Biochemist: The target is a Ca-activated chloride channel family protein from Pseudomonadota.

Target sequence: MASQPIEVTEPEVTVAAPAQVRIGDPIPVTWTGTVSGNDYVTIVPLGTAEGTRESHFRVRDKQEDTLSAPSQTGLYEVRYVLDEGDRTLARTQVEVLAEDAALQSGATLEAPERAAAGSTVEIGWSVAERSADQRITIARADQAIFTWASAVKIEGEGPVSLTLPDDPGAYEIRFLDLTAQDVLARKTIAVE

Starting minibinder: MRLIIEYRGRRYEYPFRDPRLARELLAALLAAKEGGGYDEPAANARLNEALRRAAEAGEISQSVADFISRVAFSRIPFEVRVQ

Predicted starting complex, target first:
């Protein structure tokens, strides 16, 4: 009679962080499957030797905490590291972007490429995660990203109605998250 | 003159050659801050104009203007001053 194989099950640890952050932003990190409260989470440049400990925190009895984004742009790796022996149990990549870079969020906008000045257009949208304050705005294309000519707060489902400015020109429809301080999507529109 | 923003525990400094533009942007940021939050139409318009003027004069890049607009209308407190 063959013996049953012994199944050696390592604790399954997961770690998650945003795919992109900017220099100076806090990096929210979540994890599951904590092995020891003395385990730590760190962020290092991609390819850094195992066991390297830079900016970090101990996991303790938490399931979330934050790291400070590194001061140089590039590809980084957030690692959950077992305290005993410095073995990485989970990892995820994070791209650190310049302070002025746009982030990508997977949200979408459906809007006409052009429309009459002063008219009202329907703007379709989708987003992976709602927040307490998300808005669809219209601004001149060269206007600072979190300023606008007009804005509509998303309150429910379905398209929003956006009244276009009276002044013709090159504009941009911007899907903004004011809670998360993110630009979720952007699309140009010619106002004629 | 330098415009200084403290936000999320970090200090951001922007040198200005024209102190009038720095003071206009300071006033716009203070108005946004004192309005108690996001999206006040008058504060948003004032900040837009101050950022536009500073960018046209070459005092800040468009990317810095975008960042400052993000700070002004975040839920996170900030401090601003000139030095």
């Amino acid at each position: 009679m063959a013996s049953q194989p012994i199944e050696v099950t390592e604790p399954e640890v997961t770690v998650a962080a945003p795919a992109q952050v900017r220099i100076g932003d806090p990096i929210p990190v979540t994890w599951t499957g904590t092995v020891s409260g003395n385990d730590y989470v760190t962020i290092v440049p991609l390819g850094t030797a195992e066991g390297t400990r830079e900016s970090h925190f101990r996991v303790r009895d938490k399931q979330e905490d934050t790291l400070s984004a590194p001061s140089q742009t590039g590809l980084y790796e957030v690692r959950y590291v077992l305290d005993e022996g410095d073995r990485t149990l989970a990892r995820t990549q994070v791209e650190v972007l310049a302070e002025d870079a746009a982030l990508q969020s997977g949200a979408t906008l459906e809007a006409p490429e052009r429309a009459a000045a002063g008219s009202t257009v329907e703007i379709g949208w989708s987003v992976a995660e709602r927040s307490a304050d998300q808005r669809i705005t219209i601004a001149r294309a060269d206007q600072a990203i979190f300023t606008w000519a007009s804005a509509v707060k998303i309150e429910g489902e379905g398209p929003v109605s956006l009244t276009l400015p009276d002044d013709p020109g090159a504009y941009e429809i911007r899907f903004l998250d004011l809670t998360a301080q993110d630009v979720l999507a952007r699309k140009t529109i010619a106002v004629e | 003159m330098r415009l200084i923003i403290e936000y999320r525990g970090r200090r951001y400094e922007y040198p200005f050659r024209d102190p009038r533009l720095a003071r206009e942007l300071l006033a716009a940021l203070l108005a946004a801050k004192e309005g108690g939050g996001y999206d006040e139409p008058a504060a948003n318009a004032r900040l837009n104009e101050a950022l536009r003027r500073a960018a046209e004069a070459g005092e800040i890049s468009q990317s810095v203007a975008d960042f400052i607009s993000r700070v002004a209308f975040s839920r996170i407190p900030f401090e601003v001053r000139v030095q």

Structural biologist: All structures and outcomes here are computed predictions, untested at the bench.

Biochemist: The first step is Tyr38Phe+Asn44Leu, in binder helices 1 and 2. Does predicted binding to the target drop?

Structural biologist: Yes, it drops. Neither the starting design nor the variant docks reliably, so contacts cannot explain why losing these polar groups hurts. The starting design remains the current lead.

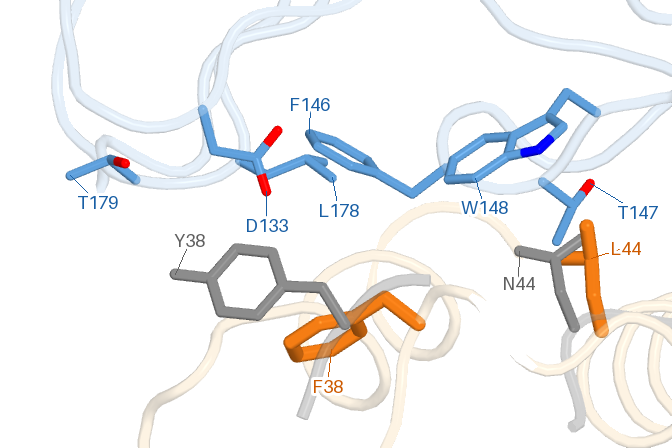
Tyr38Phe+Asn44Leu with target Phe146, Thr147 and Trp148, showing old side chains in gray, new ones in orange and target residues in blue. Throughout, dashed lines are the polar contacts of just the one model drawn; only those that persist from model to model count as bonds in the text.

Biochemist: Binder Arg70 and Phe73, in helix 3, have no assignable partners. Does Arg70Met+Phe73Met compromise recognition of the target?

Structural biologist: No, predicted recognition improves, and this becomes the current lead. A defined binding mode appears, with both methionines against target Phe146 and Met70 also against target Gln181. Flexible, nonpolar chains probably mold well around the aromatic ring, though neither mutation can be credited alone.

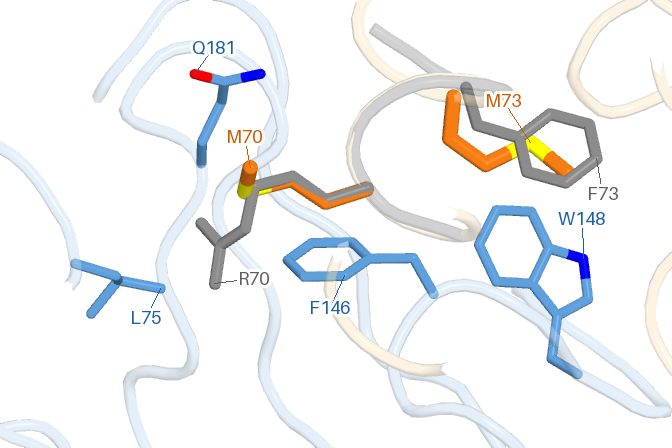
Arg70Met+Phe73Met with target Phe146, Trp148 and Gln181, the old binder overlaid on the new pose.

Biochemist: In helix 3, binder Asp66 rests on target Ile145 and hydrogen-bonds to its backbone, while Phe67 lies against target Leu46 and Gly47. Would Asp66Glu+Phe67Glu tighten or loosen the grip?

Structural biologist: Loosen it greatly, the predictions say, leaving no dependable placement. The extra methylene at 66 may misalign the hydrogen bond, while 67 trades aromatic packing for a charge beside a leucine.

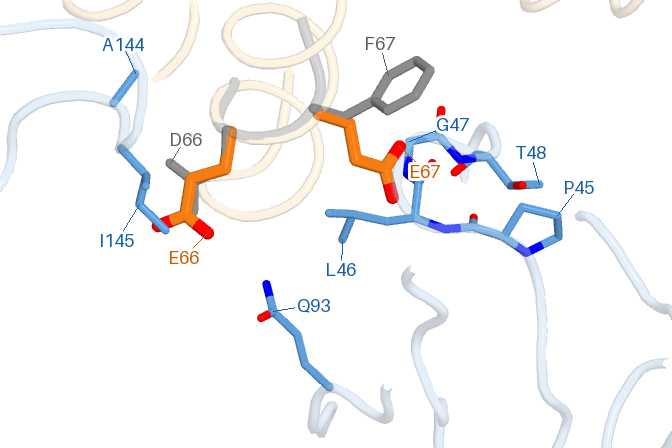
Asp66Glu+Phe67Glu overlaid on the earlier pose, with target Leu46, Gly47 and Ile145.

Biochemist: Binder Ser69, also in helix 3, sits against target Phe146 and hydrogen-bonds to its backbone. Is the effect of Ser69Lys on predicted affinity positive, negative, or null?

Structural biologist: Strongly negative. This mutation alone leaves the binding mode unresolved. Lysine is probably too long to replace a small hydroxyl so close to the target's main chain.

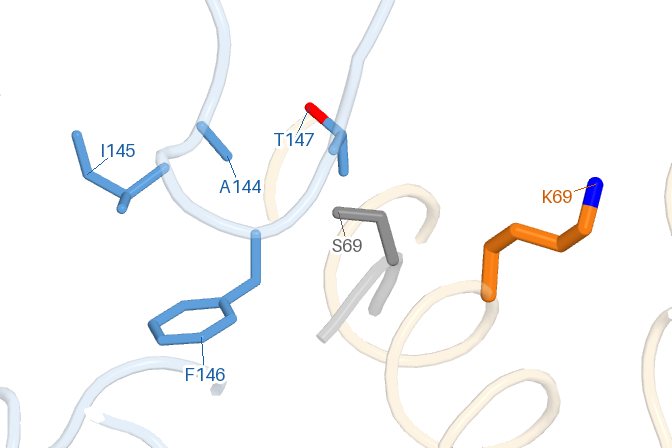
Ser69Lys with target Ile145, Phe146 and Thr147.

Biochemist: On the same helix, binder Ser63 hydrogen-bonds to target Glu77. Judge Ser63Glu+Ser69Gly, which replaces both serines: does modelled binding drop?

Structural biologist: Yes, sharply, and no convincing complex forms. Glycine cannot supply the hydroxyl at 69, so smallness alone may be insufficient. Glu63 could also repel target Glu77, and the effects cannot be separated.

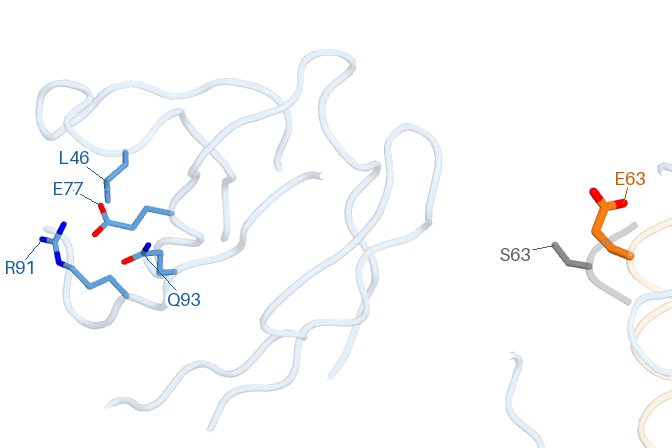
Ser63Glu with target Glu77, Arg91 and Gln93.

Biochemist: Early in helix 3, binder Val64 contacts target Gly47, and Ala65 grazes target Ala144. Does Val64Leu+Ala65Ile compromise recognition?

Structural biologist: Yes, predicted recognition is compromised. Ile65 settles against target Ala144 and binder Tyr12 gains target Thr48, but Leu64 has no lasting partner. The added bulk may seat the helix less well despite the new contacts.

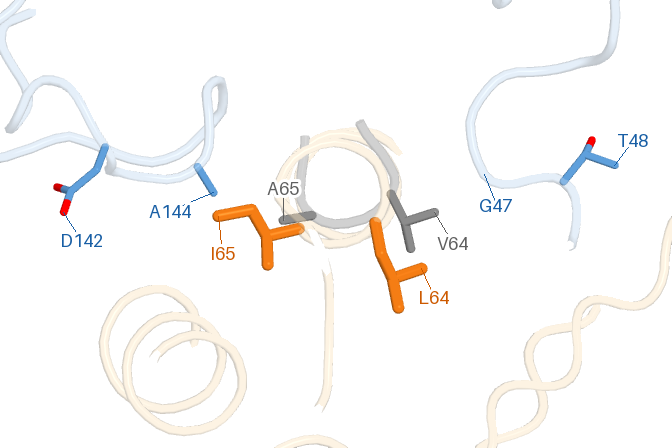
Val64Leu+Ala65Ile with target Gly47, Thr48 and Ala144.

Biochemist: Ala65Ile+Phe67Glu changes that alanine near target Ala144 together with the ring on target Leu46 and Gly47. Would it tighten or loosen the predicted grip?

Structural biologist: Loosen it considerably, with no trustworthy docking. Both variants containing Glu67 behave this way, suggesting that a carboxylate suits this patch poorly, although neither isolates it.

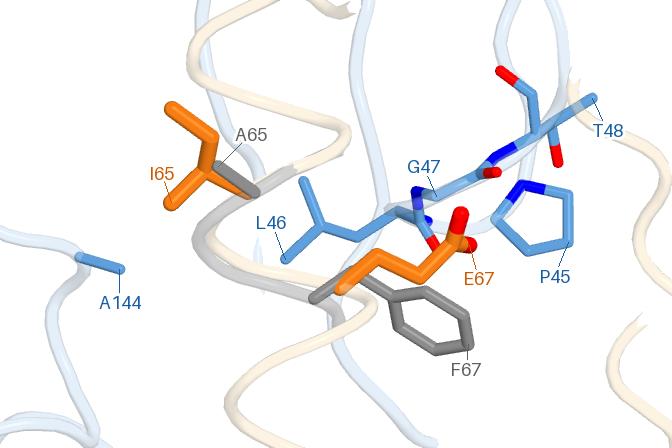
Ala65Ile+Phe67Glu overlaid on the earlier pose, with target Leu46, Gly47 and Ala144.

Biochemist: Binder Pro41, near the start of helix 2, makes no consistent target contact. Is the effect of Pro41Glu on computed affinity positive, negative, or null?

Structural biologist: Strongly positive, so Glu41 joins the current lead. It hydrogen-bonds to target Trp148, presumably at the indole NH, which proline's side chain cannot do. The salt bridge to target Arg135 also passes from binder Asp39 to Glu40. The gain may reflect both the new bond and a local adjustment of the helix.

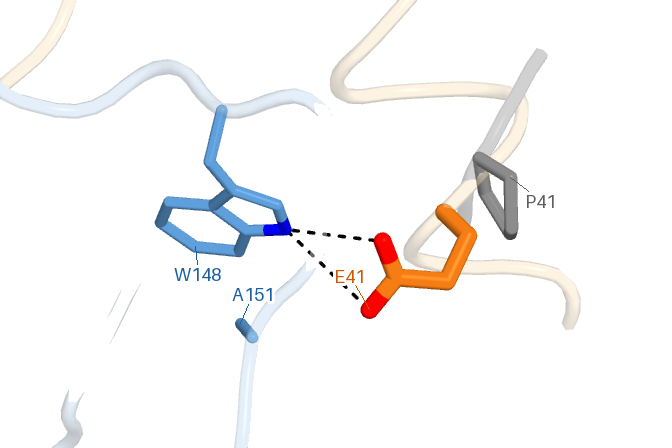
Pro41Glu with target Trp148 and Ala151.

Biochemist: Binder Phe67 still meets target Leu46 and Gly47, and Ser74, in the loop after helix 3, touches target Gln181. Judge Phe67Ile+Ser74Gln: does predicted binding drop?

Structural biologist: Yes, it drops. Gln74 retains its partner, but Ile67 disengages and the binder shifts. Hydrogen bonds disappear from binder Tyr14 to the target Gly47 backbone and from binder Ser63 to target Glu77. Isoleucine may lack the ring's reach.

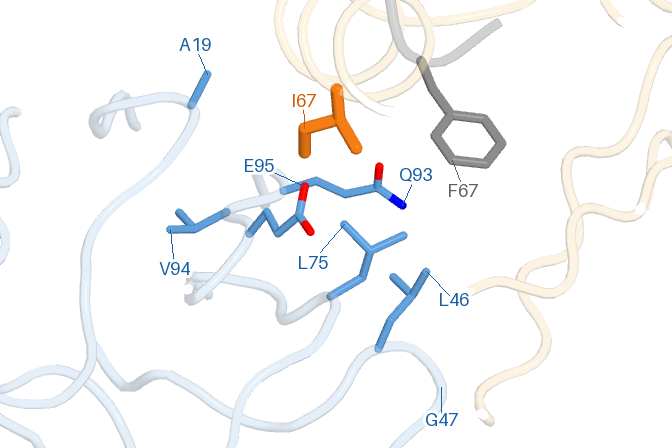
Phe67Ile with target Leu46, Gly47 and Leu75.

Biochemist: Binder Tyr7, in strand 1, hydrogen-bonds to target Gln181, while loop residue Arg75 only brushes target Asp133. Does Tyr7Gln+Arg75Lys compromise recognition?

Structural biologist: No, predicted recognition improves greatly, making this the current lead. Gln7 keeps the bond to target Gln181. Lys75 forms a salt bridge with target Asp133, nestles against target Leu178 and Thr179, and bonds backbone to backbone with Leu178, despite the nearby positive charge of target Arg135.

Binder Met70 adds packing with target Ile145, and both its backbone and binder Ser74 now hydrogen-bond to target Gln181. Binder Tyr14 and Phe67 release target Gly47. A better-seated loop plausibly outweighs those losses, but either mutation could contribute.

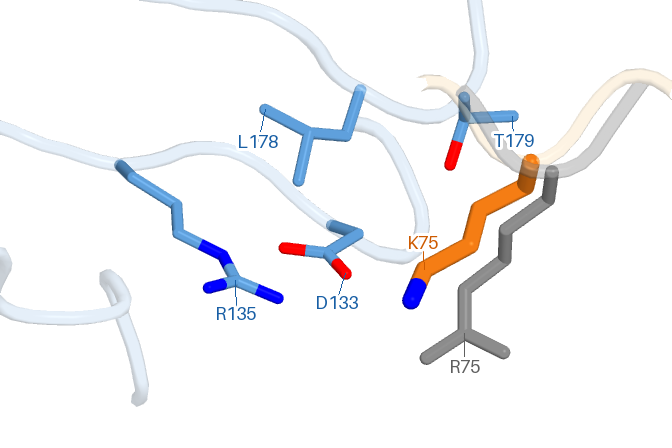
Arg75Lys with target Asp133, Arg135, Leu178 and Thr179, the old binder overlaid on the new pose.

Biochemist: In helix 3, binder Asp66 holds the target Ile145 backbone, and Val71 skims target Gln181. Would Asp66Gln+Val71Leu tighten or loosen the modelled grip?

Structural biologist: Loosen it markedly. Gln66 still touches target Ile145 but bonds to target Gln93 instead, and Leu71 stays peripheral. Binder Ser69 picks up target Ala144 and the Ile145 backbone, yet binder Leu47, Met73 and Lys75 lose their packing with target Thr147, Trp148 and Thr179, respectively. Aspartate's short carboxylate may keep the wider interface aligned.

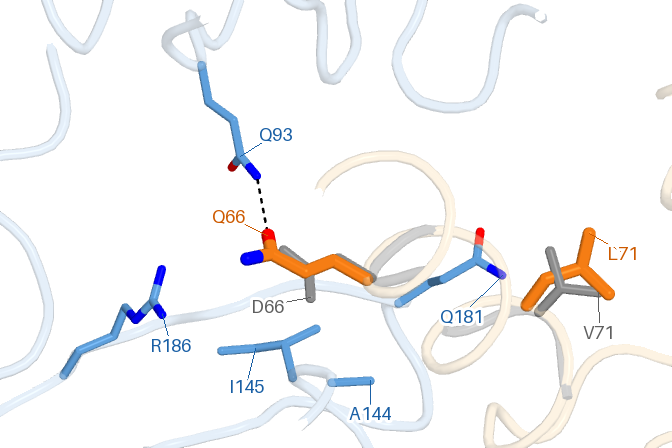
Asp66Gln+Val71Leu with target Gln93, Ile145 and Gln181, the old binder overlaid on the new pose.

Biochemist: In helix 2, binder Asn44 hydrogen-bonds to the target backbone at Phe146 and Trp148 and lies against Thr147 and Trp148. Binder Asn48 touches target Gln143 and bonds to Thr147. Is the effect of Asn44Phe+Asn48His on expected affinity positive, negative, or null?

Structural biologist: Heavily negative, and the binder finds no clear position. Asparagine's compact amide can both donate and accept hydrogen bonds. Phenylalanine cannot replace that, and histidine may fit poorly at 48.

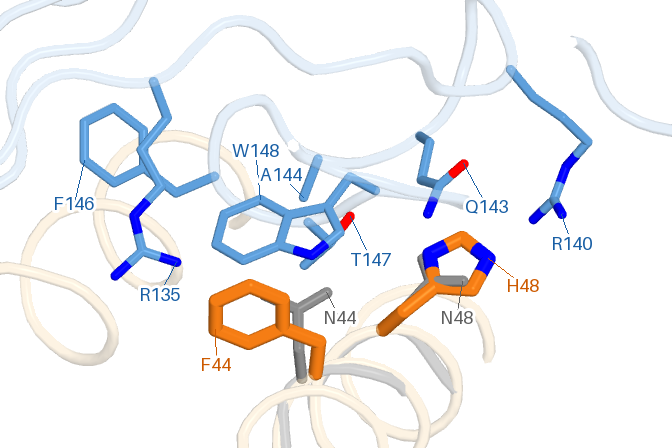
Asn44Phe+Asn48His overlaid on the earlier pose, with target Gln143, Phe146, Thr147 and Trp148.

Biochemist: Back to binder Ser69, bonded to the target Phe146 backbone. Does Ser69Trp compromise recognition?

Structural biologist: Yes, predicted recognition suffers severely, and the docking becomes uncertain. Like lysine and glycine, tryptophan removes the hydroxyl, and its large ring probably crowds the target loop too.

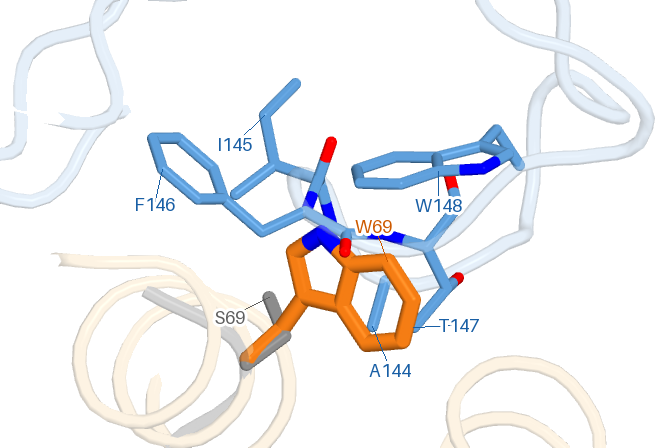
Ser69Trp overlaid on the earlier pose, with target Ile145, Phe146 and Thr147.

Biochemist: Binder Gln7 bonds to target Gln181, and Asn44 to the target backbone at Phe146 and Trp148. Would Gln7Leu+Asn44Thr tighten or loosen the predicted grip?

Structural biologist: Loosen it substantially. Leu7 hardly reaches target Gln181, and Thr44 keeps its packing and the Trp148 bond but misses Phe146. Binder Asn48 loses its bond to target Thr147, while Met70 loses target Ile145 and its bond to Gln181. New contacts from binder Glu40, Ser61 and Ser63 do not compensate. Both amides may help position their neighbors.

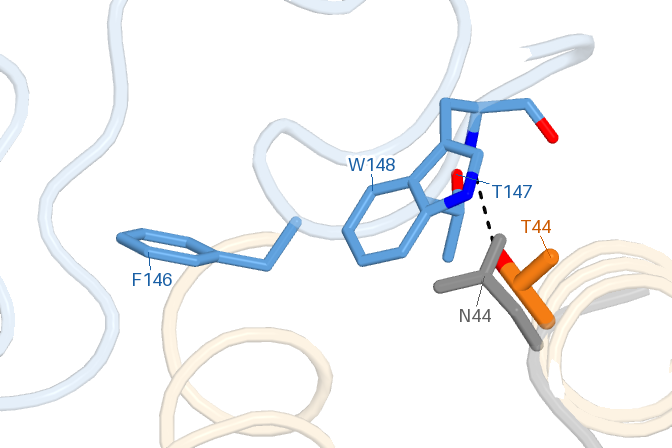
Asn44Thr with target Phe146, Thr147 and Trp148, the old binder overlaid on the new pose.

Biochemist: Binder Arg52, in helix 2, has only glancing contact with target Arg140, while Ser74 hydrogen-bonds to target Gln181. Judge Arg52Asn+Ser74Phe: does computed binding drop?

Structural biologist: Yes, steeply. Asn52 remains marginal, and Phe74 leans on target Leu178 and Gln181 without serine's bond. Target Gln181 also loses its bonds to binder Gln7 and Met70, taking Arg8 instead, and Met70 leaves target Ile145. Binder Ser61 and Val64 gain contacts, but the ring probably disrupts a more valuable polar network.

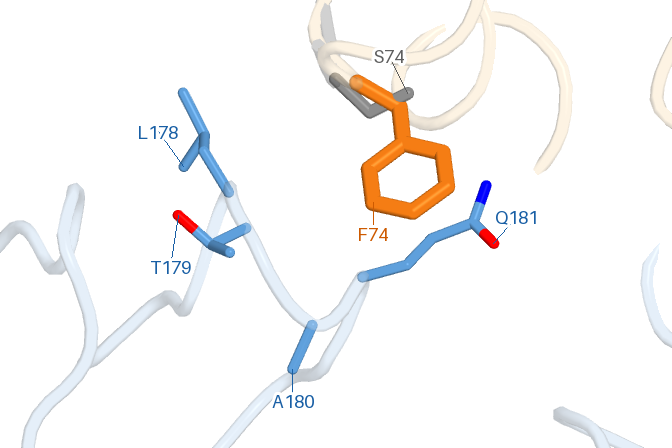
Ser74Phe with target Leu178 and Gln181, the old binder overlaid on the new pose.

Biochemist: Binder Arg10, in strand 2, rests against target Glu64, and Asp66 bonds to the target Ile145 backbone. Is the effect of Arg10Leu+Asp66Leu on predicted affinity positive, negative, or null?

Structural biologist: Very negative. Leu10 has no stable partner, and Leu66 touches target Ile145 without a hydrogen bond, although binder Ser69 gains target Ala144. That fits a need for aspartate's geometry at 66, but removing a positive charge near target Glu64 may also matter.

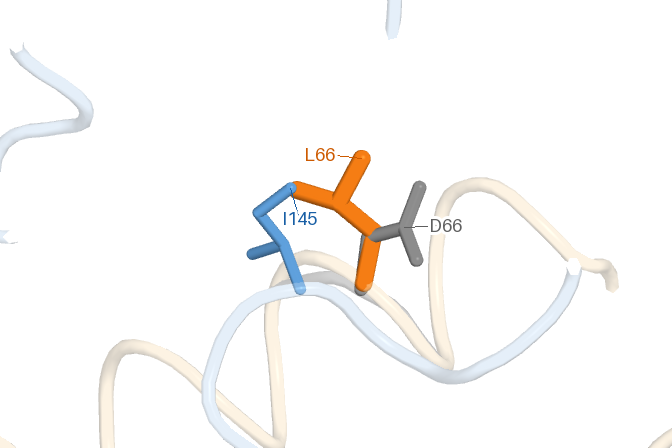
Asp66Leu with target Ile145, the old binder overlaid on the new pose.

Biochemist: In helix 2, binder Asn44 holds the target backbone at Phe146 and Trp148, while Leu51 just reaches target Ala144 and Thr147. Judge Asn44Phe+Leu51Trp: does modelled binding drop?

Structural biologist: Yes, by a wide margin, and no reliable arrangement emerges. Losing the amide and pressing bulky rings toward the target loop are both plausible causes. The current lead stands.

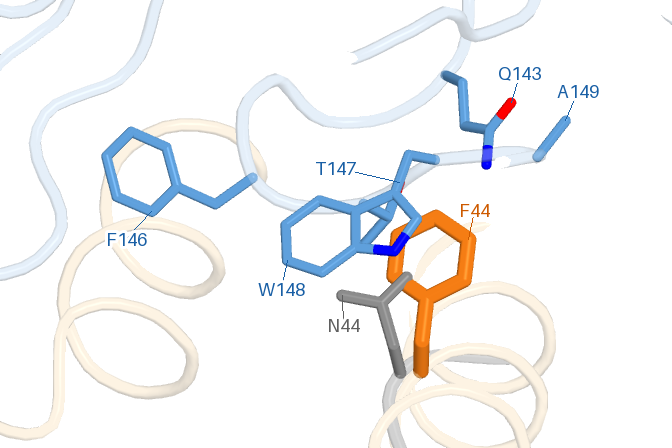
Asn44Phe overlaid on the earlier pose, with target Phe146, Thr147 and Trp148.

Biochemist: Which design comes out best overall?

Structural biologist: The one carrying Tyr7Gln+Pro41Glu+Arg70Met+Phe73Met+Arg75Lys. It is predicted to bind far better than the starting design, with a confidently modelled interface.

Final sequence: MRLIIEQRGRRYEYPFRDPRLARELLAALLAAKEGGGYDEEAANARLNEALRRAAEAGEISQSVADFISMVAMSKIPFEVRVQ

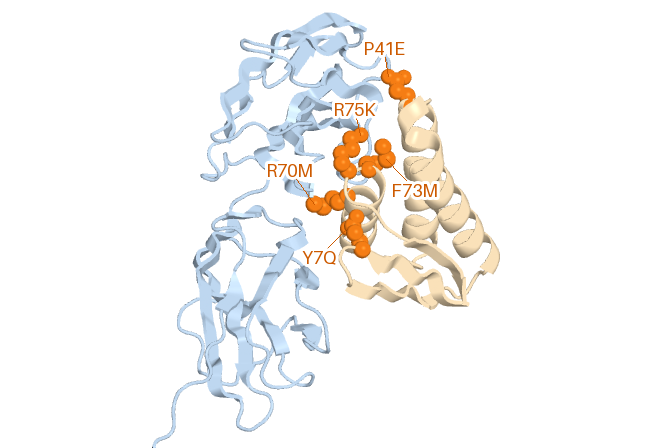
The whole final complex, with the target pale blue, the binder pale orange and side chains that differ from the start as orange spheres.

Biochemist: So what does this target want from a binder?

Structural biologist: The predictions favor short polar side chains that hydrogen-bond to the target loop from Ile145 to Trp148: binder Asn44, Asp66 and Ser69 for its backbone, and Asn48 for Thr147. Around them, they favor flexible nonpolar packing, with binder Met70 and Met73 on target Phe146 and Leu47 on target Thr147. Glutamate is preferred to proline at binder position 41, although its bond to target Trp148 is not among the final design's steady contacts.

Alongside that loop, the favored design offers binder Gln7, Ser74 and the Met70 backbone to target Gln181. It also pairs charges: binder Glu40 with target Arg135, and binder Lys75 with target Asp133.

The clearest thing to avoid is a large side chain at binder position 69. Paired mutations also argue against replacing Asn44 or Asp66, putting glutamate at 67, or adding a ring at 74. In these models, extra hydrophobic bulk is a poor trade for a well-placed hydrogen bond.